# Nanobody variants against a phage protein

Target, a phage protein: MEAYKERFIKEYTELSERITKLDNMIKKYEEGTLDFTPDCPLDLLIRQSYYMELYRKVLEKRASYEHINIKGV

Starting nanobody binder, numbered sequentially rather than by an antibody scheme: EVQLVESGGGLVQPGGSLRLSCAASGFSFDLYYMSWVRQAPGKGLEWIGRISLDGSTSYNPSLKSLVTISRDNSKNTLYLQMNSLRAEDTATYYCARNFYRLPNVFDIWGQGTTVTVSS

The predicted pose of the binder on its target:
Amino acid sequence: MEAYKERFIKEYTELSERITKLDNMIKKYEEGTLDFTPDCPLDLLIRQSYYMELYRKVLEKRASYEHINIKGV
Amino acid sequence: EVQLVESGGGLVQPGGSLRLSCAASGFSFDLYYMSWVRQAPGKGLEWIGRISLDGSTSYNPSLKSLVTISRDNSKNTLYLQMNSLRAEDTATYYCARNFYRLPNVFDIWGQGTTVTVSS
């Protein structure tokens, strides 16, 4: 597998993990079960998660054009 | 020109089902969270639910058992499936584009489609 495709898959996988962690934090914040108080407003964290989802969407579209298999990762 | 156009409304008997469609144009539909909102005659706006870019949904708890939101990004179309309809579900149903993913903040609205549930 070409080295840049391996870096691409790693970037996509790590981004997906970060989205999940941020969304879990947002969910706990909304439920009142978060064990610390974030310094930023909740709306800013929600905006961050949305931009990360948009970036992931772009990576998915690139993967189709560049023939990179990201399914299952 | 950014547009949302709802269709599929009409008269339905209690206990019936109805599927509403919302055709989106003029923007990259697959990059936006989308919502359905309704307004019963003489009442305020009631949020029904929201769907993410990849199809994950969140619903108003009081409506969760009655509705299913889906999207077909290849057709730029948002759907609302409603089941076991009751007279209190009579309303104008709007599709709306979320301002990023904030609940209840919308920057584009459709004209609405009217659903009447009556014997």

All structures and binding outcomes here are computed predictions, with no measurements behind them.

## Across the binding loops

Round 1. The starting design, our first incumbent, has no reliable pose from which to read contacts. Does asparagine in place of its CDR2 residue Ser58 enhance predicted binding?

Prediction: No, it reduces binding. The pose remains uncertain, so contacts offer no explanation.

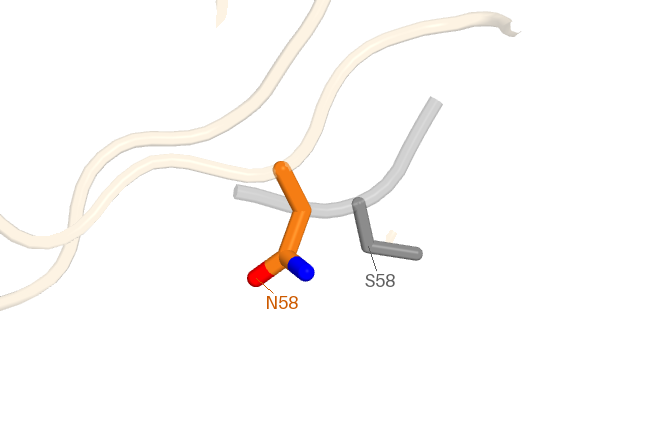
Asparagine in place of Ser58, with the old side chain gray and the new one orange; target residues, blue elsewhere, are too distant to draw. In every panel, a dashed line is a polar contact in that particular model; some don't hold up in repeat predictions, and the text doesn't count them.

Round 2. Do tyrosines in place of the binder's Asp30 (CDR1) and Leu102 (CDR3), neither with known contacts, reduce predicted affinity?

Prediction: No, they leave it about as is. There is still no dependable pose, and neither edit is kept.

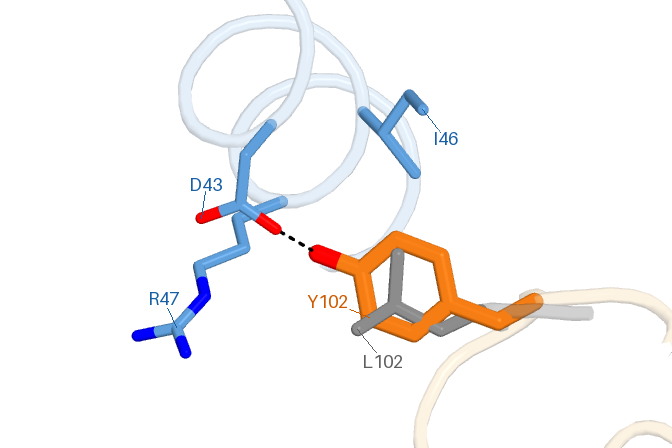
Tyrosine in place of Leu102, with target Asp43, Ile46 and Arg47.

Round 3. The binder's Ser52 (CDR2) and Pro103 (CDR3) also lack assignable contacts. Do arginine in place of Ser52 and alanine in place of Pro103 improve modelled complementarity?

Prediction: Yes, binding improves, and both edits enter the incumbent. In a now credible pose, Arg52 rests against target Asp23 and Glu53, forming a salt bridge with Asp23, while Ala103 grazes target Asp43 and Ile46. Charge pairing may anchor CDR2, and losing proline may relax CDR3, but their contributions cannot be separated.

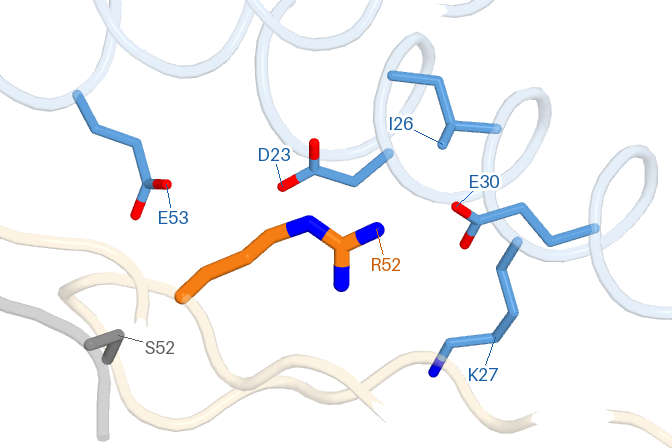
Arginine in place of Ser52, with target Asp23, Ile26, Lys27, Glu30 and Glu53.

Round 4. The binder's Ser56, in CDR2, just brushes target Asp23. For predicted binding, is aspartate in place of Ser56 an upgrade or a downgrade?

Prediction: A large downgrade, with no reliable pose. Repulsion between neighboring carboxylates is a likely cause.

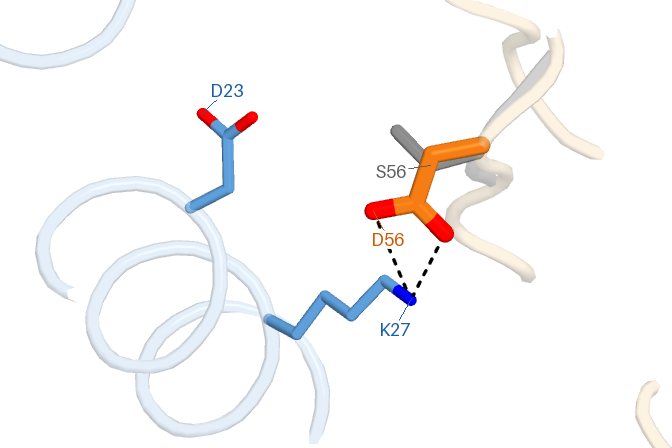
Aspartate in place of Ser56, with target Asp23 and Lys27.

Round 5. The binder's Arg101, in CDR3, lightly touches target Arg47 and Tyr51. Does glycine in place of Arg101 weaken or strengthen the predicted grip?

Prediction: It strengthens it, and Gly101 joins the incumbent. Glycine skims target Ile46, Arg47 and Tyr50, while binder Arg52 gains a hydrogen bond to target Ser49 and a salt bridge with target Glu53. Removing bulk and positive charge beside the target's arginine may let the binder seat better.

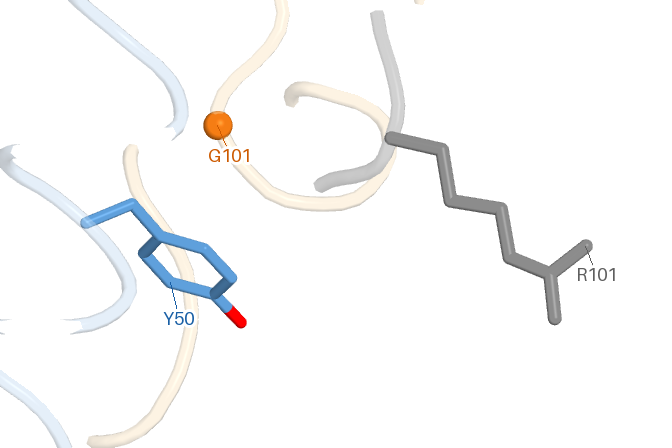
Glycine in place of Arg101, with target Tyr50 and the old binder laid onto the new pose.

## Around the target's Tyr50 and Glu53

Round 6. The binder's Leu53, in CDR2, nestles among target Tyr50, Glu53, Leu54 and Lys57, and its backbone hydrogen-bonds to that glutamate. Could phenylalanine in place of Leu53 boost predicted binding?

Prediction: No, it likely reduces binding sharply. No dependable pose remains, suggesting that the rigid ring does not fit where leucine does.

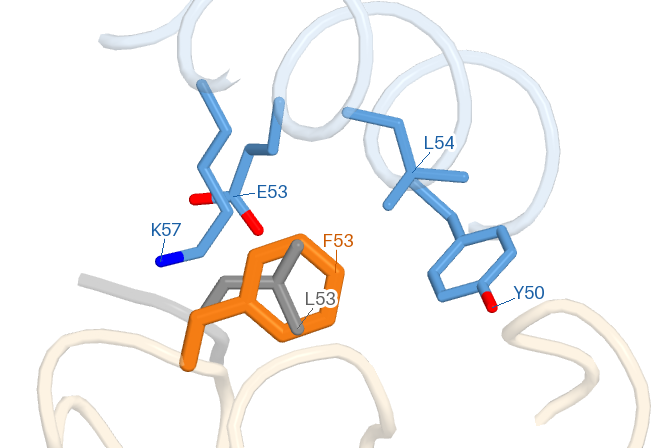
Phenylalanine in place of Leu53, with target Tyr50, Glu53, Leu54 and Lys57.

Round 7. The binder's Arg52 forms salt bridges with target Asp23 and Glu53 and a hydrogen bond to target Ser49. Does asparagine in place of Arg52 enhance predicted binding?

Prediction: No, it reduces binding. Asn52 offers only a hydrogen bond to target Asp23, and binder Asp54 now sits near that same acid. A new backbone hydrogen bond from binder Tyr59 to target Glu31 apparently cannot offset the lost charge pairing.

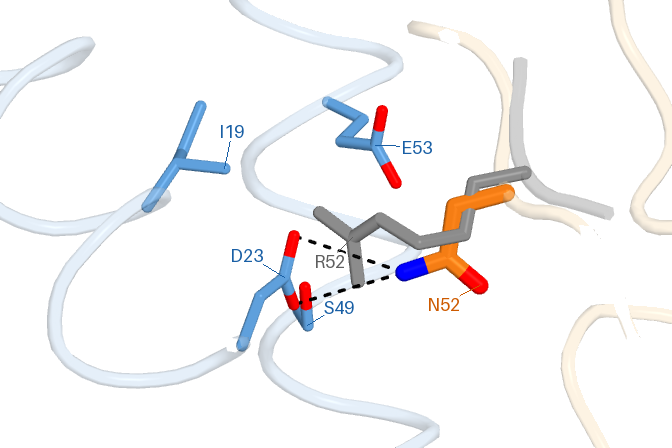
Asparagine in place of Arg52, with target Ile19, Asp23, Ser49 and Glu53.

Round 8. The binder's Gly101 only skims target Ile46, Arg47 and Tyr50. Does valine in place of Gly101 reduce predicted affinity?

Prediction: Yes, it reduces it. Val101 presses against target Arg47 and Tyr51, but binder Leu31 loses its packing against target Leu54. The branched side chain may shift the binder or restrict the loop.

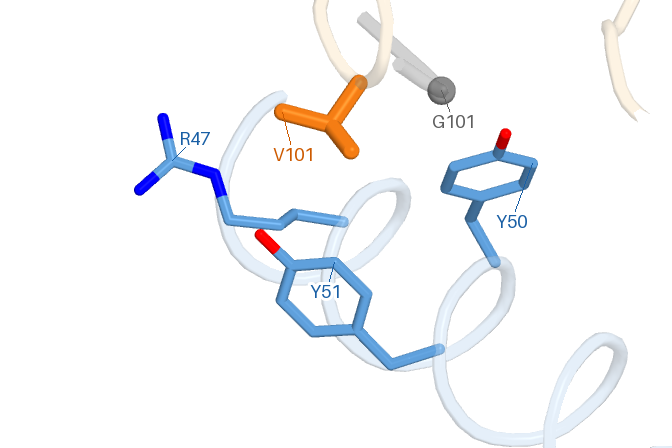
Valine in place of Gly101, with target Arg47, Tyr50 and Tyr51.

Round 9. The binder's Tyr33, in CDR1, lies against target Ile46 and Tyr50 and hydrogen-bonds to the target's Glu53 and Tyr50 backbone. Binder Gly101 makes its light contacts nearby. Do histidine in place of Tyr33 and arginine in place of Gly101 improve modelled complementarity?

Prediction: No, binding worsens greatly, and the pose becomes uncertain. Arg101 allowed a credible pose in round 3, so histidine probably adds harm, perhaps by falling short of tyrosine's hydrogen-bond partners.

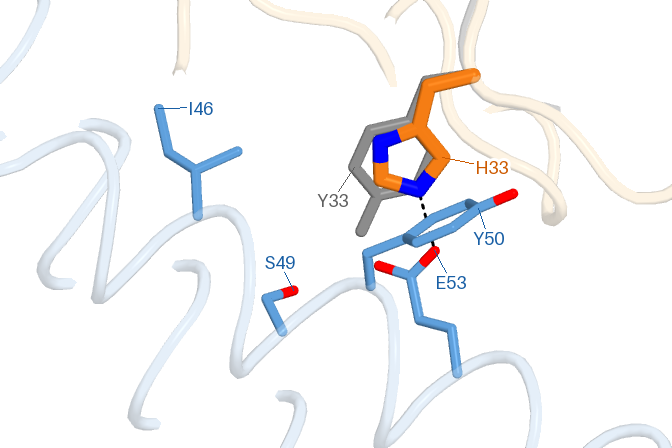
Histidine in place of Tyr33, with target Ile46, Ser49, Tyr50 and Glu53.

Round 10. The binder's Asp30 forms a salt bridge with target Lys57. For predicted binding, is tryptophan in place of Asp30 an upgrade or a downgrade?

Prediction: A downgrade. Trp30 leans on target Lys57 and Lys61, but this packing seems a poor exchange for a negative charge beside lysines.

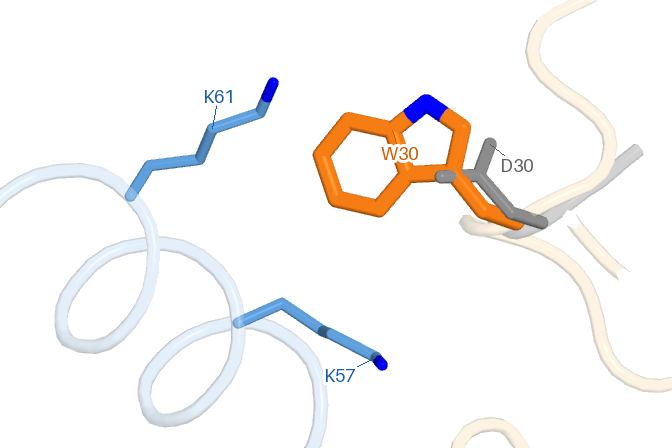
Tryptophan in place of Asp30, with target Lys57 and Lys61.

Round 11. The binder's Tyr33 engages target Ile46, Tyr50 and Glu53. Does threonine in place of Tyr33 weaken or strengthen the predicted grip?

Prediction: It weakens it severely, leaving no trustworthy pose. Threonine has a hydroxyl too, but is probably too short to reproduce tyrosine's packing and hydrogen bonds.

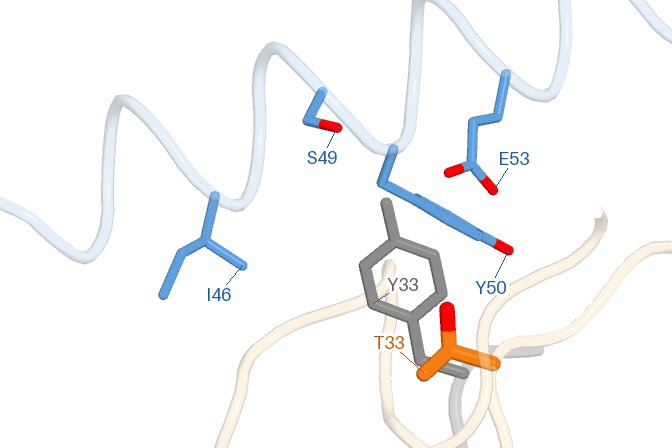
Threonine in place of Tyr33, with target Ile46, Ser49, Tyr50 and Glu53.

Round 12. The binder's Arg52 pairs with target Asp23 and Glu53, while its Leu53 fits among target Tyr50, Glu53, Leu54 and Lys57. Could lysine in place of Arg52 and asparagine in place of Leu53 boost predicted binding?

Prediction: No, they likely reduce binding greatly, and the binder cannot be placed reliably. Lysine keeps the charge without arginine's forked hydrogen-bonding group, and asparagine gives up hydrophobic surface. Either or both could be responsible.

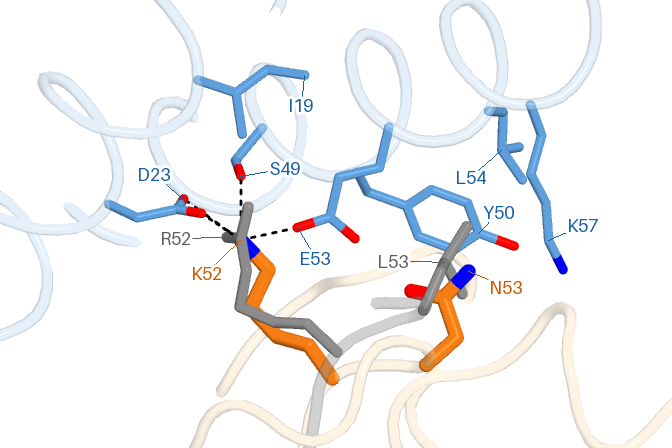
Lysine in place of Arg52 and asparagine in place of Leu53, with target residues including Asp23, Tyr50, Glu53 and Leu54.

Round 13. The binder's Tyr32, in CDR1, grazes target Tyr50, and its Gly101 skims target Ile46, Arg47 and Tyr50. Do leucine in place of Tyr32 and arginine in place of Gly101 enhance predicted binding?

Prediction: No, they reduce binding sharply, with no reliable pose. Arg101 alone did not prevent a pose, so Tyr32 may help shape the binder's loops, though its faint target contact does not explain the loss.

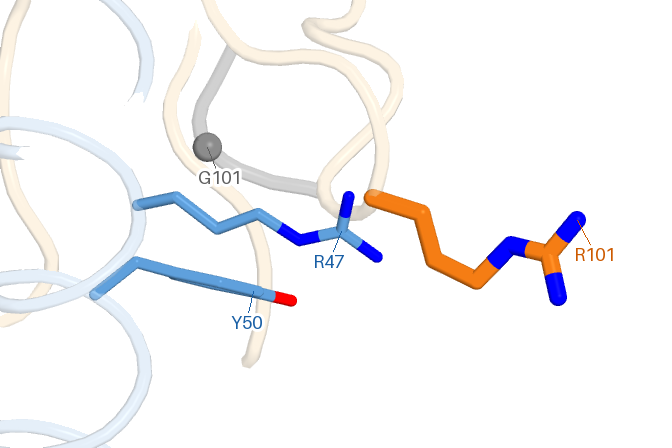
Arginine in place of Gly101, with target Arg47 and Tyr50 and the variant laid onto the earlier design's pose.

Round 14. Does phenylalanine in place of the binder's Gly101, which just reaches target Ile46, Arg47 and Tyr50, reduce predicted affinity?

Prediction: Yes, it reduces it. The ring packs against all three, binder Ser58 gains packing against target Glu30, and the backbone of binder Tyr59 hydrogen-bonds to target Glu31. However, binder Leu31 and Tyr33 lose their packing against target Leu54 and Ile46, respectively. As with valine, added bulk seems to cost CDR1 its fit.

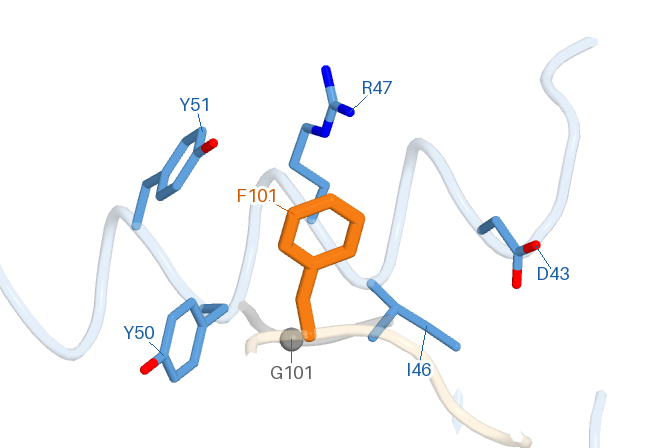
Phenylalanine in place of Gly101, with target Asp43, Ile46, Arg47, Tyr50 and Tyr51.

## The target helices facing CDR2 and CDR1

Round 15. In the incumbent, Ser58 hydrogen-bonds to target Glu30. Does asparagine in place of Ser58 improve modelled complementarity?

Prediction: Yes, binding improves, and Asn58 is carried forward. It hydrogen-bonds to target Asp23 and rests against target Lys27, although binder Tyr100 loses its packing against target Tyr50. The same edit hurt in round 1, so the longer amide probably helps only once other residues position CDR2.

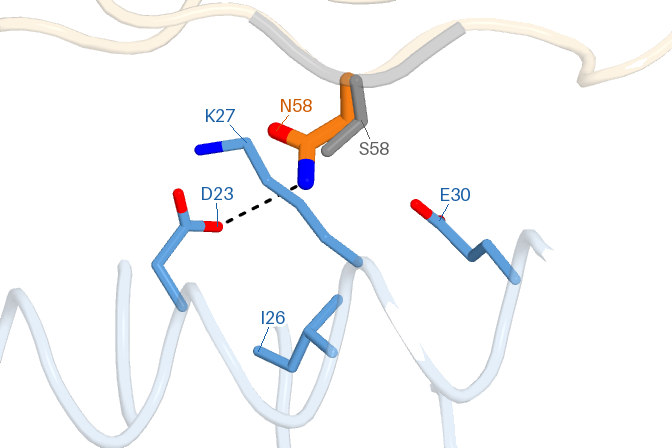
Asparagine in place of Ser58, with target Asp23, Ile26, Lys27 and Glu30.

Round 16. The binder's Tyr33 now lies against target Ile46, Tyr50 and Glu53, keeping both hydrogen bonds. For predicted binding, is valine in place of Tyr33 an upgrade or a downgrade?

Prediction: A downgrade. Val33 packs only against target Tyr50 and makes neither hydrogen bond, again suggesting that this position needs tyrosine's reach and hydroxyl together.

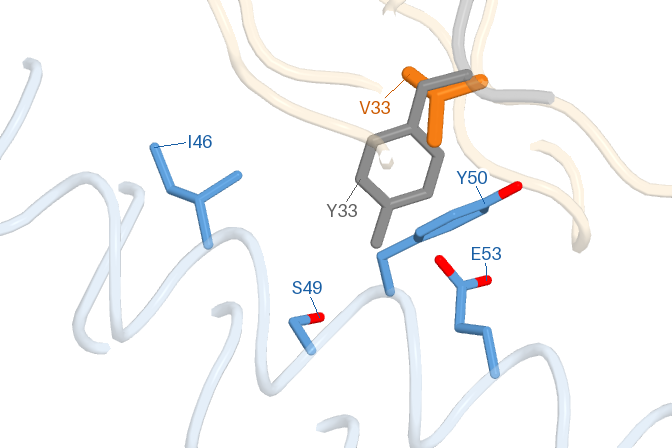
Valine in place of Tyr33, with target Ile46, Ser49, Tyr50 and Glu53.

## The whole interface

The best design is the incumbent from round 15, carrying Arg52, Asn58, Gly101 and Ala103. It has a confidently modelled interface and is predicted to bind far better than the start.

Its sequence: EVQLVESGGGLVQPGGSLRLSCAASGFSFDLYYMSWVRQAPGKGLEWIGRIRLDGSTNYNPSLKSLVTISRDNSKNTLYLQMNSLRAEDTATYYCARNFYGLANVFDIWGQGTTVTVSS

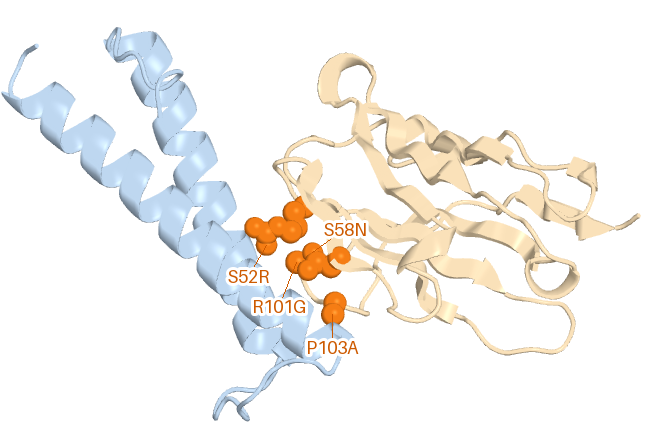
The final complex, with the target pale blue, the binder pale orange and side chains that differ from the start as orange spheres.

The predictions favor a binder built around three side chains. Tyrosine at 33 packs and hydrogen-bonds around target Tyr50 and Glu53, arginine at 52 bridges target Asp23 and Glu53, and leucine at 53 fits beside target Leu54. With these in position, they favor glycine at binder position 101, asparagine at 58 and aspartate over tryptophan at 30. Binder Arg50, Asp54 and Lys64 add modelled salt bridges to target Glu30, Arg56 and Glu31, respectively, though no edit tests them.

The predictions disfavor an acid at binder position 56, an aromatic ring at 53, shorter side chains at 33 or 52, and bulk at 101, where extra local packing comes with lost contacts elsewhere.